Mutating a nanobody against a Paenibacillus DUF4157 domain-containing protein

The target, a DUF4157 domain-containing protein from Paenibacillus (possibly a single domain of it): MQLREVKRLAEQAGVGLDGVKIKIIRDPEMLDVPFAGWANPNGKEIQLYPNAFINEEQLIKTLAHERTHIFQVRIYGHAADDSMLRLFEDGAYGIEDTFWDYFKKKGN

The starting nanobody: QVQLVESGGGLVQPRGSLRLSCAASGFTLTDAIVSWYRQAPGKEREMVSTITGSGGTTNYSDSVKGRFTISRDNAKNTVYLHMNSLKPEDTAVYYCNAKYSFIEPWGQGTQVTVSS

Computed backbone of the complex, before any changes:
Amino acid sequence: MQLREVKRLAEQAGVGLDGVKIKIIRDPEMLDVPFAGWANPNGKEIQLYPNAFINEEQLIKTLAHERTHIFQVRIYGHAADDSMLRLFEDGAYGIEDTFWDYFKKKGN
Amino acid sequence: QVQLVESGGGLVQPRGSLRLSCAASGFTLTDAIVSWYRQAPGKEREMVSTITGSGGTTNYSDSVKGRFTISRDNAKNTVYLHMNSLKPEDTAVYYCNAKYSFIEPWGQGTQVTVSS
């Protein structure tokens, strides 16, 4: 999938990408990584791994998830311990259905 | 506390062996991309080896392929770098790095010195 299409789908899902670089990871060594996305702790980049592209639902949920991490890092800083890491992950998982439902209601 | 701690560095003679350890706390290494890097004085930091995925897909730089082996002990939440047939050119500070979720911790490094 091309970057232009990823950005179009993010817009349709209501995922704002202002000031956030999207990098699609295509390296063969990264085909088996156990996560779909990664939010750079610098607050300015989202990386999408092969597991993000298995279907539209996964891509939309991954974009929303990682964008939430960008918000969390910018506002609260880096997770310093396991409890903060878990709290931030719970927050990012907790919004995924909202963005997917919005995307579906927009005729998708 | 989210942390990586390296250990196992030291002084070794040429053709010797060392095992470096990278122990993680605050997150699970099987969920991460884990890499070893090294940096010799006056040189750029360079990738040495990477282990990814639950199946443990590994990659090595050409300079260490065949001599170094990266492995993971999931029960100990630790990644190892087994270094064999060491050369003076392997002298460097070795760093462990992980990429996971929205964090990218680095260890503080462990010195490996291969005497001529």

Numbering runs sequentially along each chain and follows no antibody scheme. All structures and outcomes here came from computation, and none from experiment.

At one end of the site, the nanobody's Ile33, Thr52 and Thr57 met a target loop patch comprising Asp32, Val33, Phe35 and Tyr49. CDR3 made backbone hydrogen bonds to the target strand at Trp38 and Ala39, and set its Phe102 against a largely helical surface that included His69, Leu85 and Phe88. Framework Val2 rested on target Ala80 and Asp81. Each design was made from, and compared with, the best so far, called the incumbent.

1. Serine in place of Thr52, in CDR2, left predicted affinity about the same, and the incumbent stayed. Threonine had packed against target Val33, whereas serine only grazed that loop, so the methyl group apparently contributed little.

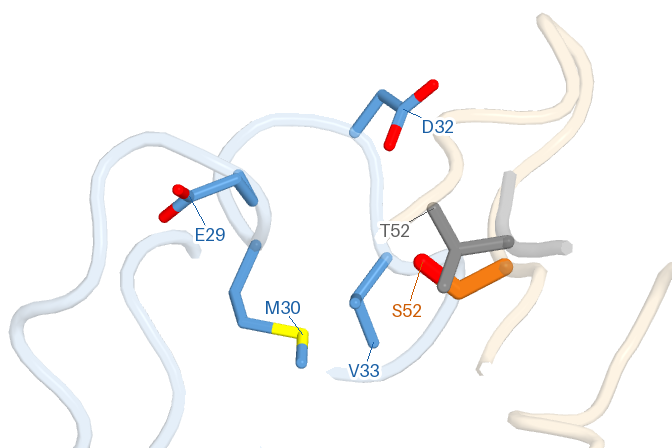
Serine in place of Thr52 near target Glu29, Met30, Asp32 and Val33, with the old side chain gray, the new one orange and target residues blue. Dashes in these pictures mark polar contacts in a single prediction; only those that persist from model to model count as bonds in the text.

2. Alanine in place of Gly26, in CDR1, gave a predicted gain and became the incumbent. Glycine had hardly reached target Asp82 and Leu85, while alanine rested against Asp82. The added methyl probably supplied useful contact, and may also have restrained the loop.

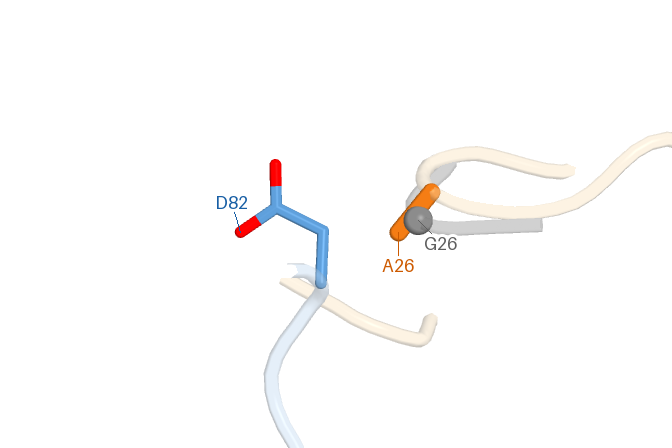
Alanine in place of Gly26, beside target Asp82.

3. With lysine in place of Glu104, in CDR3, predicted affinity was far lower. Both side chains lay against target Trp38 and Pro41. The nanobody's Lys99 and Ser101 gained hydrogen bonds, while its Ile103 lost contact with target Leu85. These shifts do not explain so large a loss, although the charge reversal might.

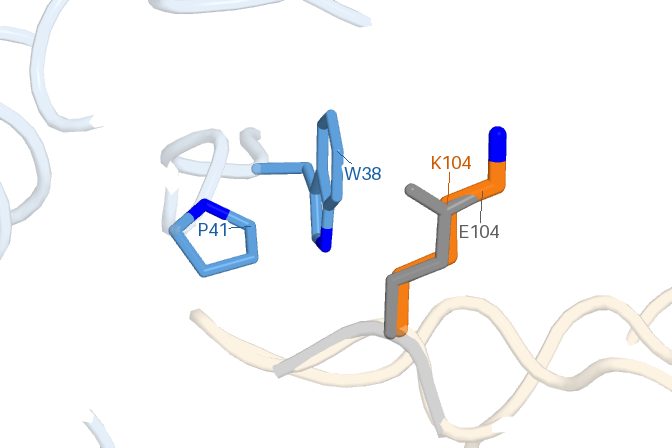
Lysine in place of Glu104, with target Trp38 and Pro41.

4. Glycine in place of Ala26, together with arginine in place of Ser101 in CDR3, produced a large predicted loss. Glycine gave up the packing against target Asp82. Arginine formed a salt bridge with target Glu89 and a backbone hydrogen bond to Trp38, but serine's main-chain pairing with target Ala39 disappeared. The bulkier residue may have displaced CDR3, though its effect was not tested alone.

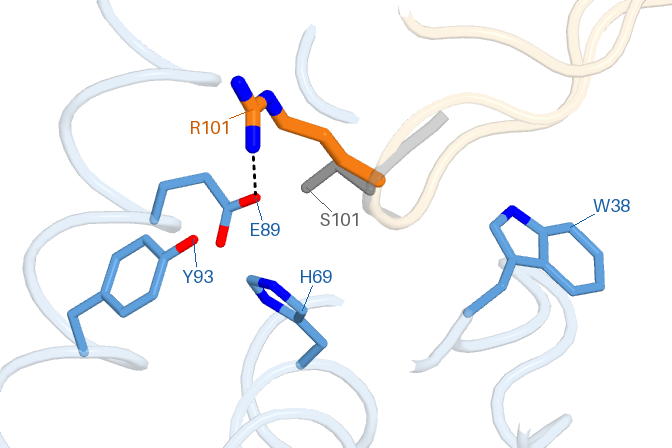
Arginine in place of Ser101, among target Trp38, His69, Glu89 and Tyr93.

5. Glutamate in place of Thr52 decreased predicted affinity. In the incumbent, threonine hydrogen-bonded to target Asp32 and touched Val33. Glutamate reached target Met30 and Val33 but brought its negative charge close to Asp32, probably trading a hydrogen bond for repulsion.

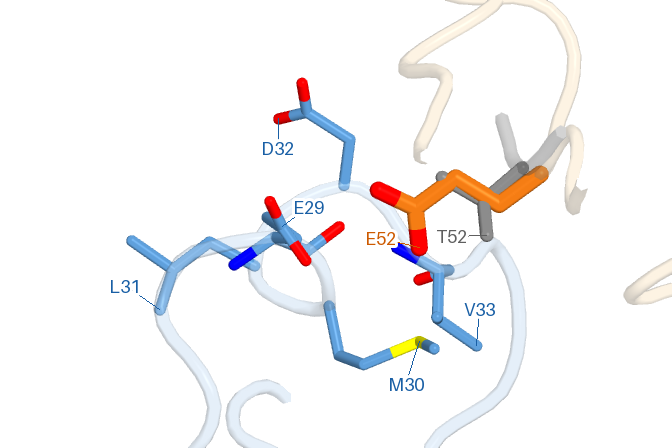
Glutamate in place of Thr52, along the target loop from Glu29 to Val33.

6. Glutamate in place of Ala26 made no appreciable difference to predicted affinity, so alanine was retained. Contact with target Asp82 gave way to packing against Asp81 and a hydrogen bond to the Asp82 backbone. These seemed a fair exchange, despite the acidic surroundings.

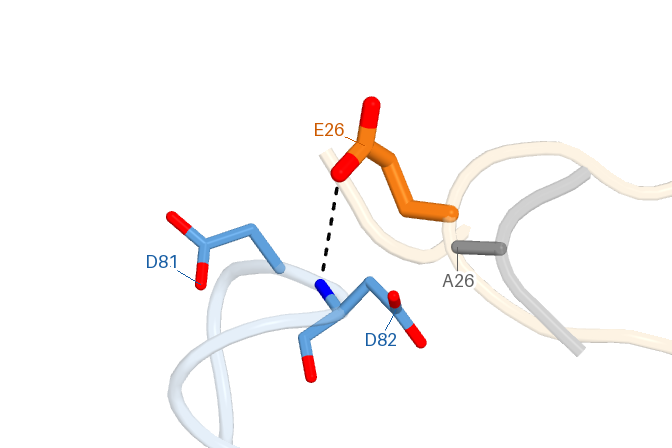
Glutamate in place of Ala26, next to target Asp81 and Asp82.

7. Tyrosine in place of Ala32, in CDR1, brought a predicted loss. Alanine had only brushed target Pro34 and Phe35, and the much larger ring merely skimmed Leu85, while nanobody Tyr100 gained contact with target Phe35. The contacts offered no clear reason for the loss.

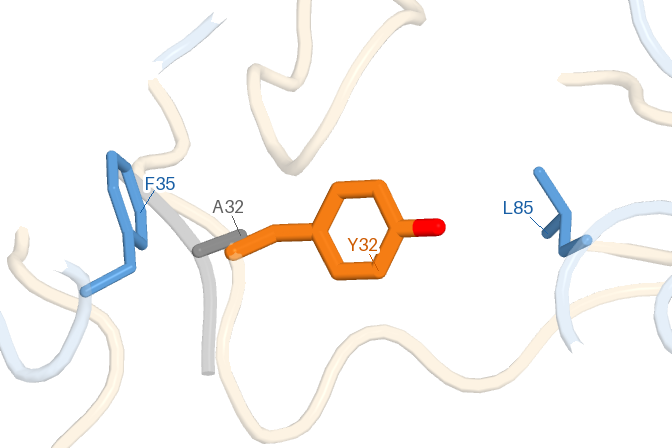
Tyrosine in place of Ala32, with target Phe35 and Leu85.

8. Valine in place of Thr52 and arginine in place of Gly55, both in CDR2, increased predicted affinity, and the pair was carried forward. Valine lost threonine's hydrogen bond to target Asp32 but packed against Asp32 and Val33. Arginine made a salt bridge to Asp32, which glycine had scarcely touched, and nanobody Thr57 shifted its packing from target Glu29 to Asp32. The charge pairing was a plausible source of the gain, but this design could not separate the two mutations.

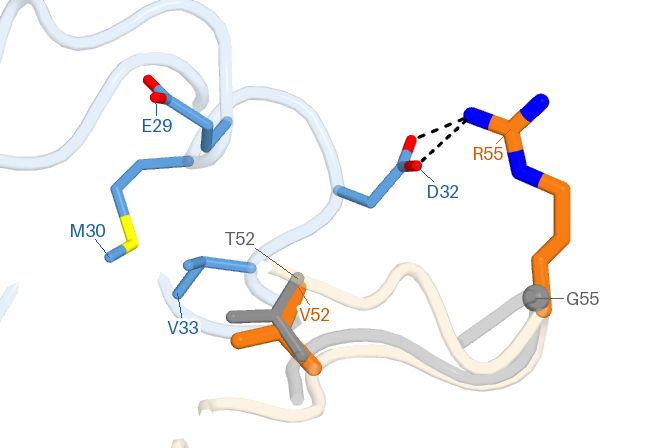
Valine in place of Thr52 and arginine in place of Gly55, with target Glu29, Met30, Asp32 and Val33.

9. With methionine in place of Val52, predicted affinity was lower than the new incumbent's. The longer side chain kept contact with target Val33 but exchanged Asp32 for Met30. Farther away, nanobody Ala26 came off target Asp82, and Ser101 lost a hydrogen bond that it made to target His69 in the incumbent. The extra length may have shifted how the nanobody sat.

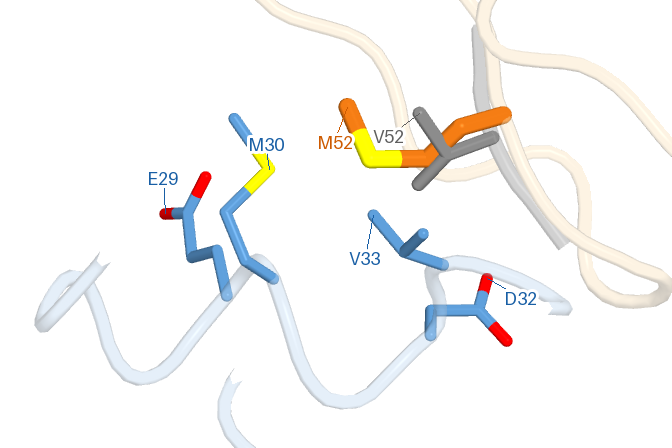
Methionine in place of Val52, near target Glu29, Met30, Asp32 and Val33.

10. Asparagine in place of Ile33, in CDR1, caused a large predicted loss. Isoleucine had nestled against target Val33, Phe35 and Tyr49, a hydrophobic patch that would probably suit a polar amide poorly. The mutant could not be placed reliably on the target, so its contacts were unknown.

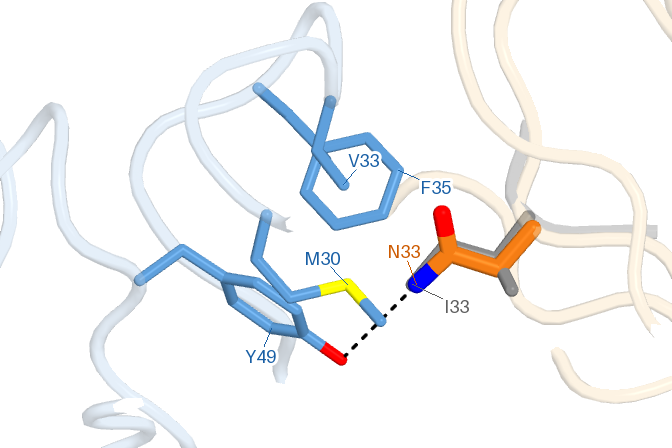
Asparagine in place of Ile33, with target Met30, Val33, Phe35 and Tyr49.

11. Glycine in place of Ala26, this time alone, lowered predicted affinity. Packing against target Asp82 went, as did the hydrogen bonds from nanobody Ser101 to target Ala39 and His69, although nanobody Tyr100 picked up target Leu85. This agreed with design 2 on the value of a side chain here.

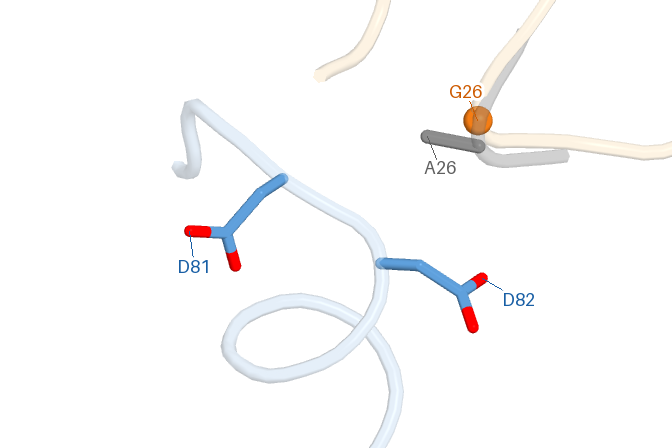
Glycine in place of Ala26, beside target Asp81 and Asp82.

12. Leucine in place of Ile33, combined with valine in place of Ile103 in CDR3, sharply decreased predicted affinity. Valine preserved the backbone hydrogen bond to target Trp38 and the contact with Leu85. Leucine kept target Phe35 but traded Val33 and Tyr49 for Met30. Elsewhere, packing against target Ala80 and Asp82 and the main-chain pairing with Ala39 were lost. The altered branching at position 33 looked the likelier cause, but neither mutation was isolated.

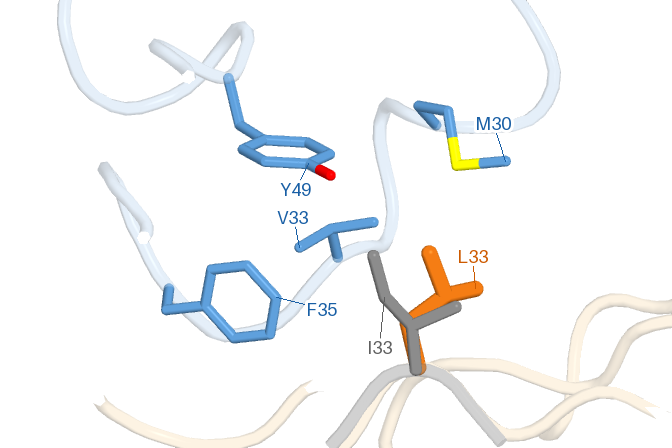
Leucine in place of Ile33, among target Met30, Val33, Phe35 and Tyr49.

13. Leucine in place of Arg55 led to a predicted loss. It still touched target Asp32 but could not form the salt bridge, and nanobody Ser101 lost its bond to target His69. This supported the idea that arginine's charge had contributed in design 8.

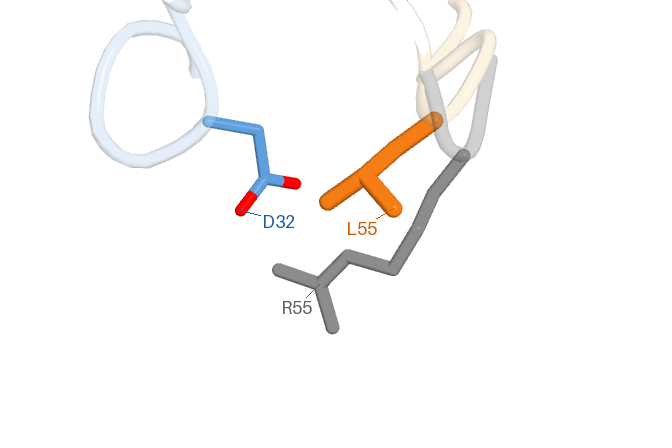
Leucine in place of Arg55, next to target Asp32.

14. With leucine in place of Lys99, in CDR3, predicted affinity was much lower. Packing against target Trp38 survived, but the hydrogen bond to Gln47 did not. Among other shifts, the salt bridge from nanobody Arg55 to target Asp32 also broke. Lysine seemed to suit this spot because it offers both an aliphatic stem for the indole and a polar tip for the amide.

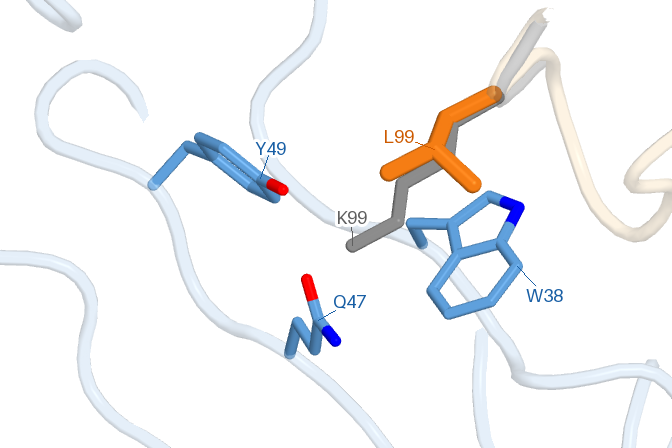
Leucine in place of Lys99, with target Trp38, Gln47 and Tyr49.

15. Leucine in place of Val52 decreased predicted affinity. It retained target Asp32 and Val33 and added Met30, while nanobody residues 55 to 57 made new contacts with Asp32. The richer contacts did not explain the outcome, but like glutamate and methionine, leucine may have been too long for this position.

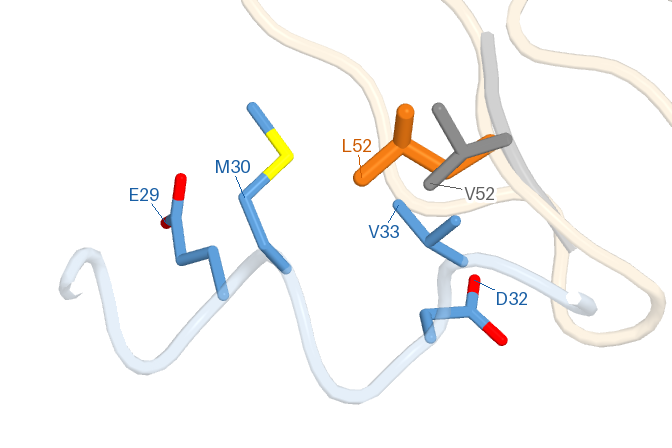
Leucine in place of Val52, beside target Glu29, Met30, Asp32 and Val33.

16. Methionine in place of Phe102, in CDR3, yielded a predicted gain and became the incumbent. Like the ring before it, methionine lay against target His69, Val73, Leu85 and Phe88, but it left Ala79 and reached Glu89. A flexible hydrophobic chain may have followed this helical surface better than a rigid ring.

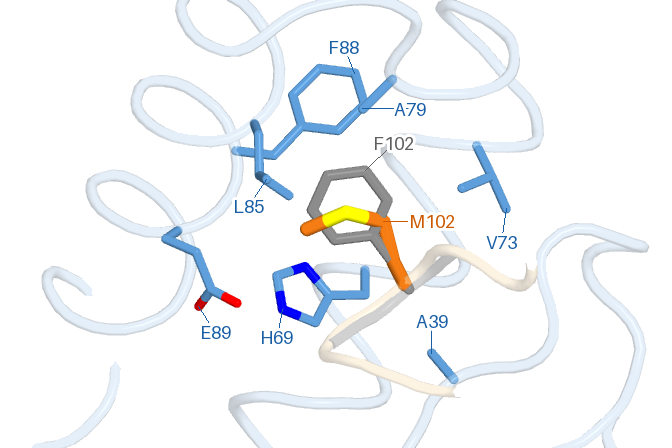
Methionine in place of Phe102, with target residues including His69, Val73, Ala79, Leu85, Phe88 and Glu89.

17. Alanine in place of Arg55 and methionine in place of Ser101 together gave a predicted loss. Alanine forfeited the salt bridge to target Asp32 and made no consistent contact. Methionine kept the main-chain pairing with target Ala39 and touched Glu89, but lacked serine's hydrogen bonds to His69 and Glu89. Both mutations removed polar interactions, and either or both could have been responsible.

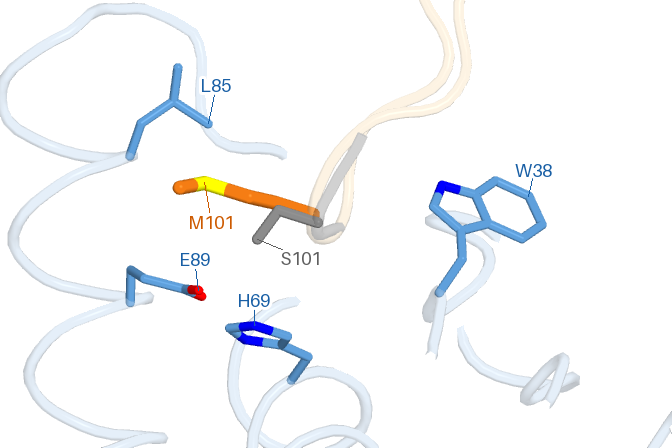
Methionine in place of Ser101, among target Trp38, His69, Leu85 and Glu89.

18. With serine in place of Thr57, in CDR2, predicted affinity was essentially unchanged, and threonine stayed. Both residues touched target Asp32 and hydrogen-bonded to it, suggesting that the methyl group was dispensable.

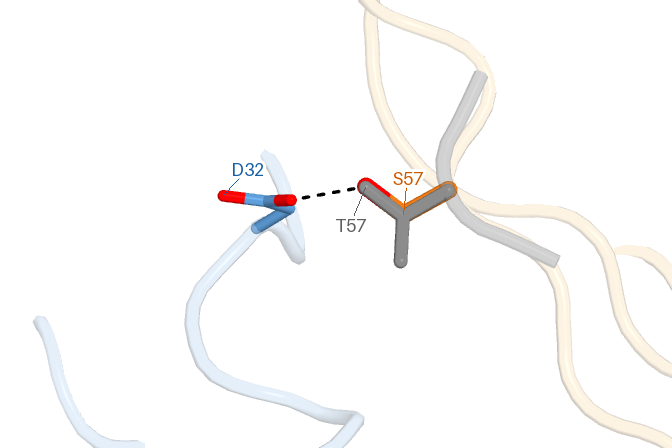
Serine in place of Thr57, beside target Asp32.

19. Proline in place of Lys99 resulted in a large predicted loss. No dependable model of the complex emerged. Proline could not reproduce lysine's side-chain hydrogen bond to target Gln47 or its long reach beside Trp38, and may also have distorted the CDR3 backbone.

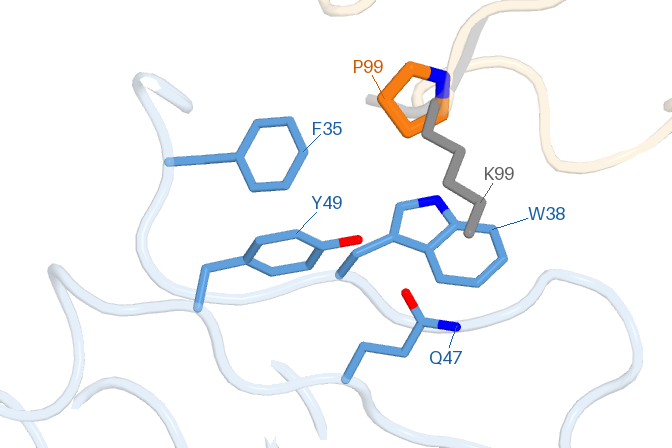
Proline in place of Lys99, laid onto the earlier design's pose, with target Phe35, Trp38, Gln47 and Tyr49.

The best overall was design 16, whose predicted affinity was far higher than the starting nanobody's and whose interface was modelled with confidence. It carried alanine in place of Gly26, valine in place of Thr52, arginine in place of Gly55 and methionine in place of Phe102.

Its sequence: QVQLVESGGGLVQPRGSLRLSCAASAFTLTDAIVSWYRQAPGKEREMVSTIVGSRGTTNYSDSVKGRFTISRDNAKNTVYLHMNSLKPEDTAVYYCNAKYSMIEPWGQGTQVTVSS

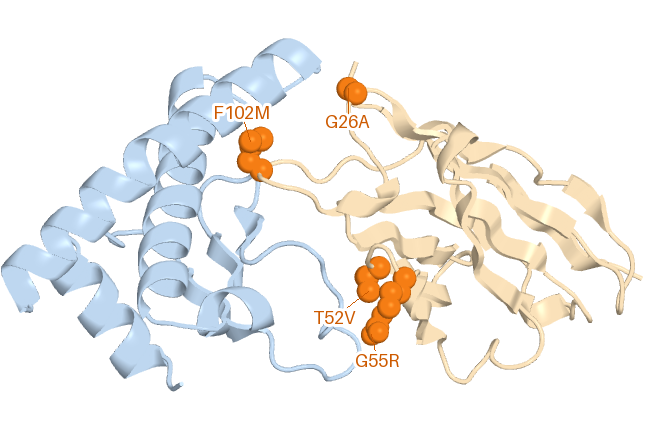
The final complex, with the target pale blue, the nanobody pale orange and the side chains that differ from the start as orange spheres.

Against this target, the predictions favored a CDR3 whose backbone bonded to the strand at Trp38 and Ala39 through nanobody positions 101 and 103. Around that pairing, they favored lysine at 99 for target Trp38 and Gln47, a small hydrogen-bonding residue at 101 for His69 and Glu89, flexible hydrophobic methionine at 102 for the helical surface, and glutamate over lysine at 104. In CDR1, they favored isoleucine at 33 on the target's hydrophobic patch, and alanine or glutamate at 26. In CDR2, the preferred arrangement surrounded target Asp32 with a compact, uncharged residue at 52, arginine at 55 and threonine or serine at 57. The predictions argued against glycine at nanobody position 26, a bulky ring at 32, a polar residue at 33, long or acidic side chains at 52, and giving up the positively charged residues at 55 or 99.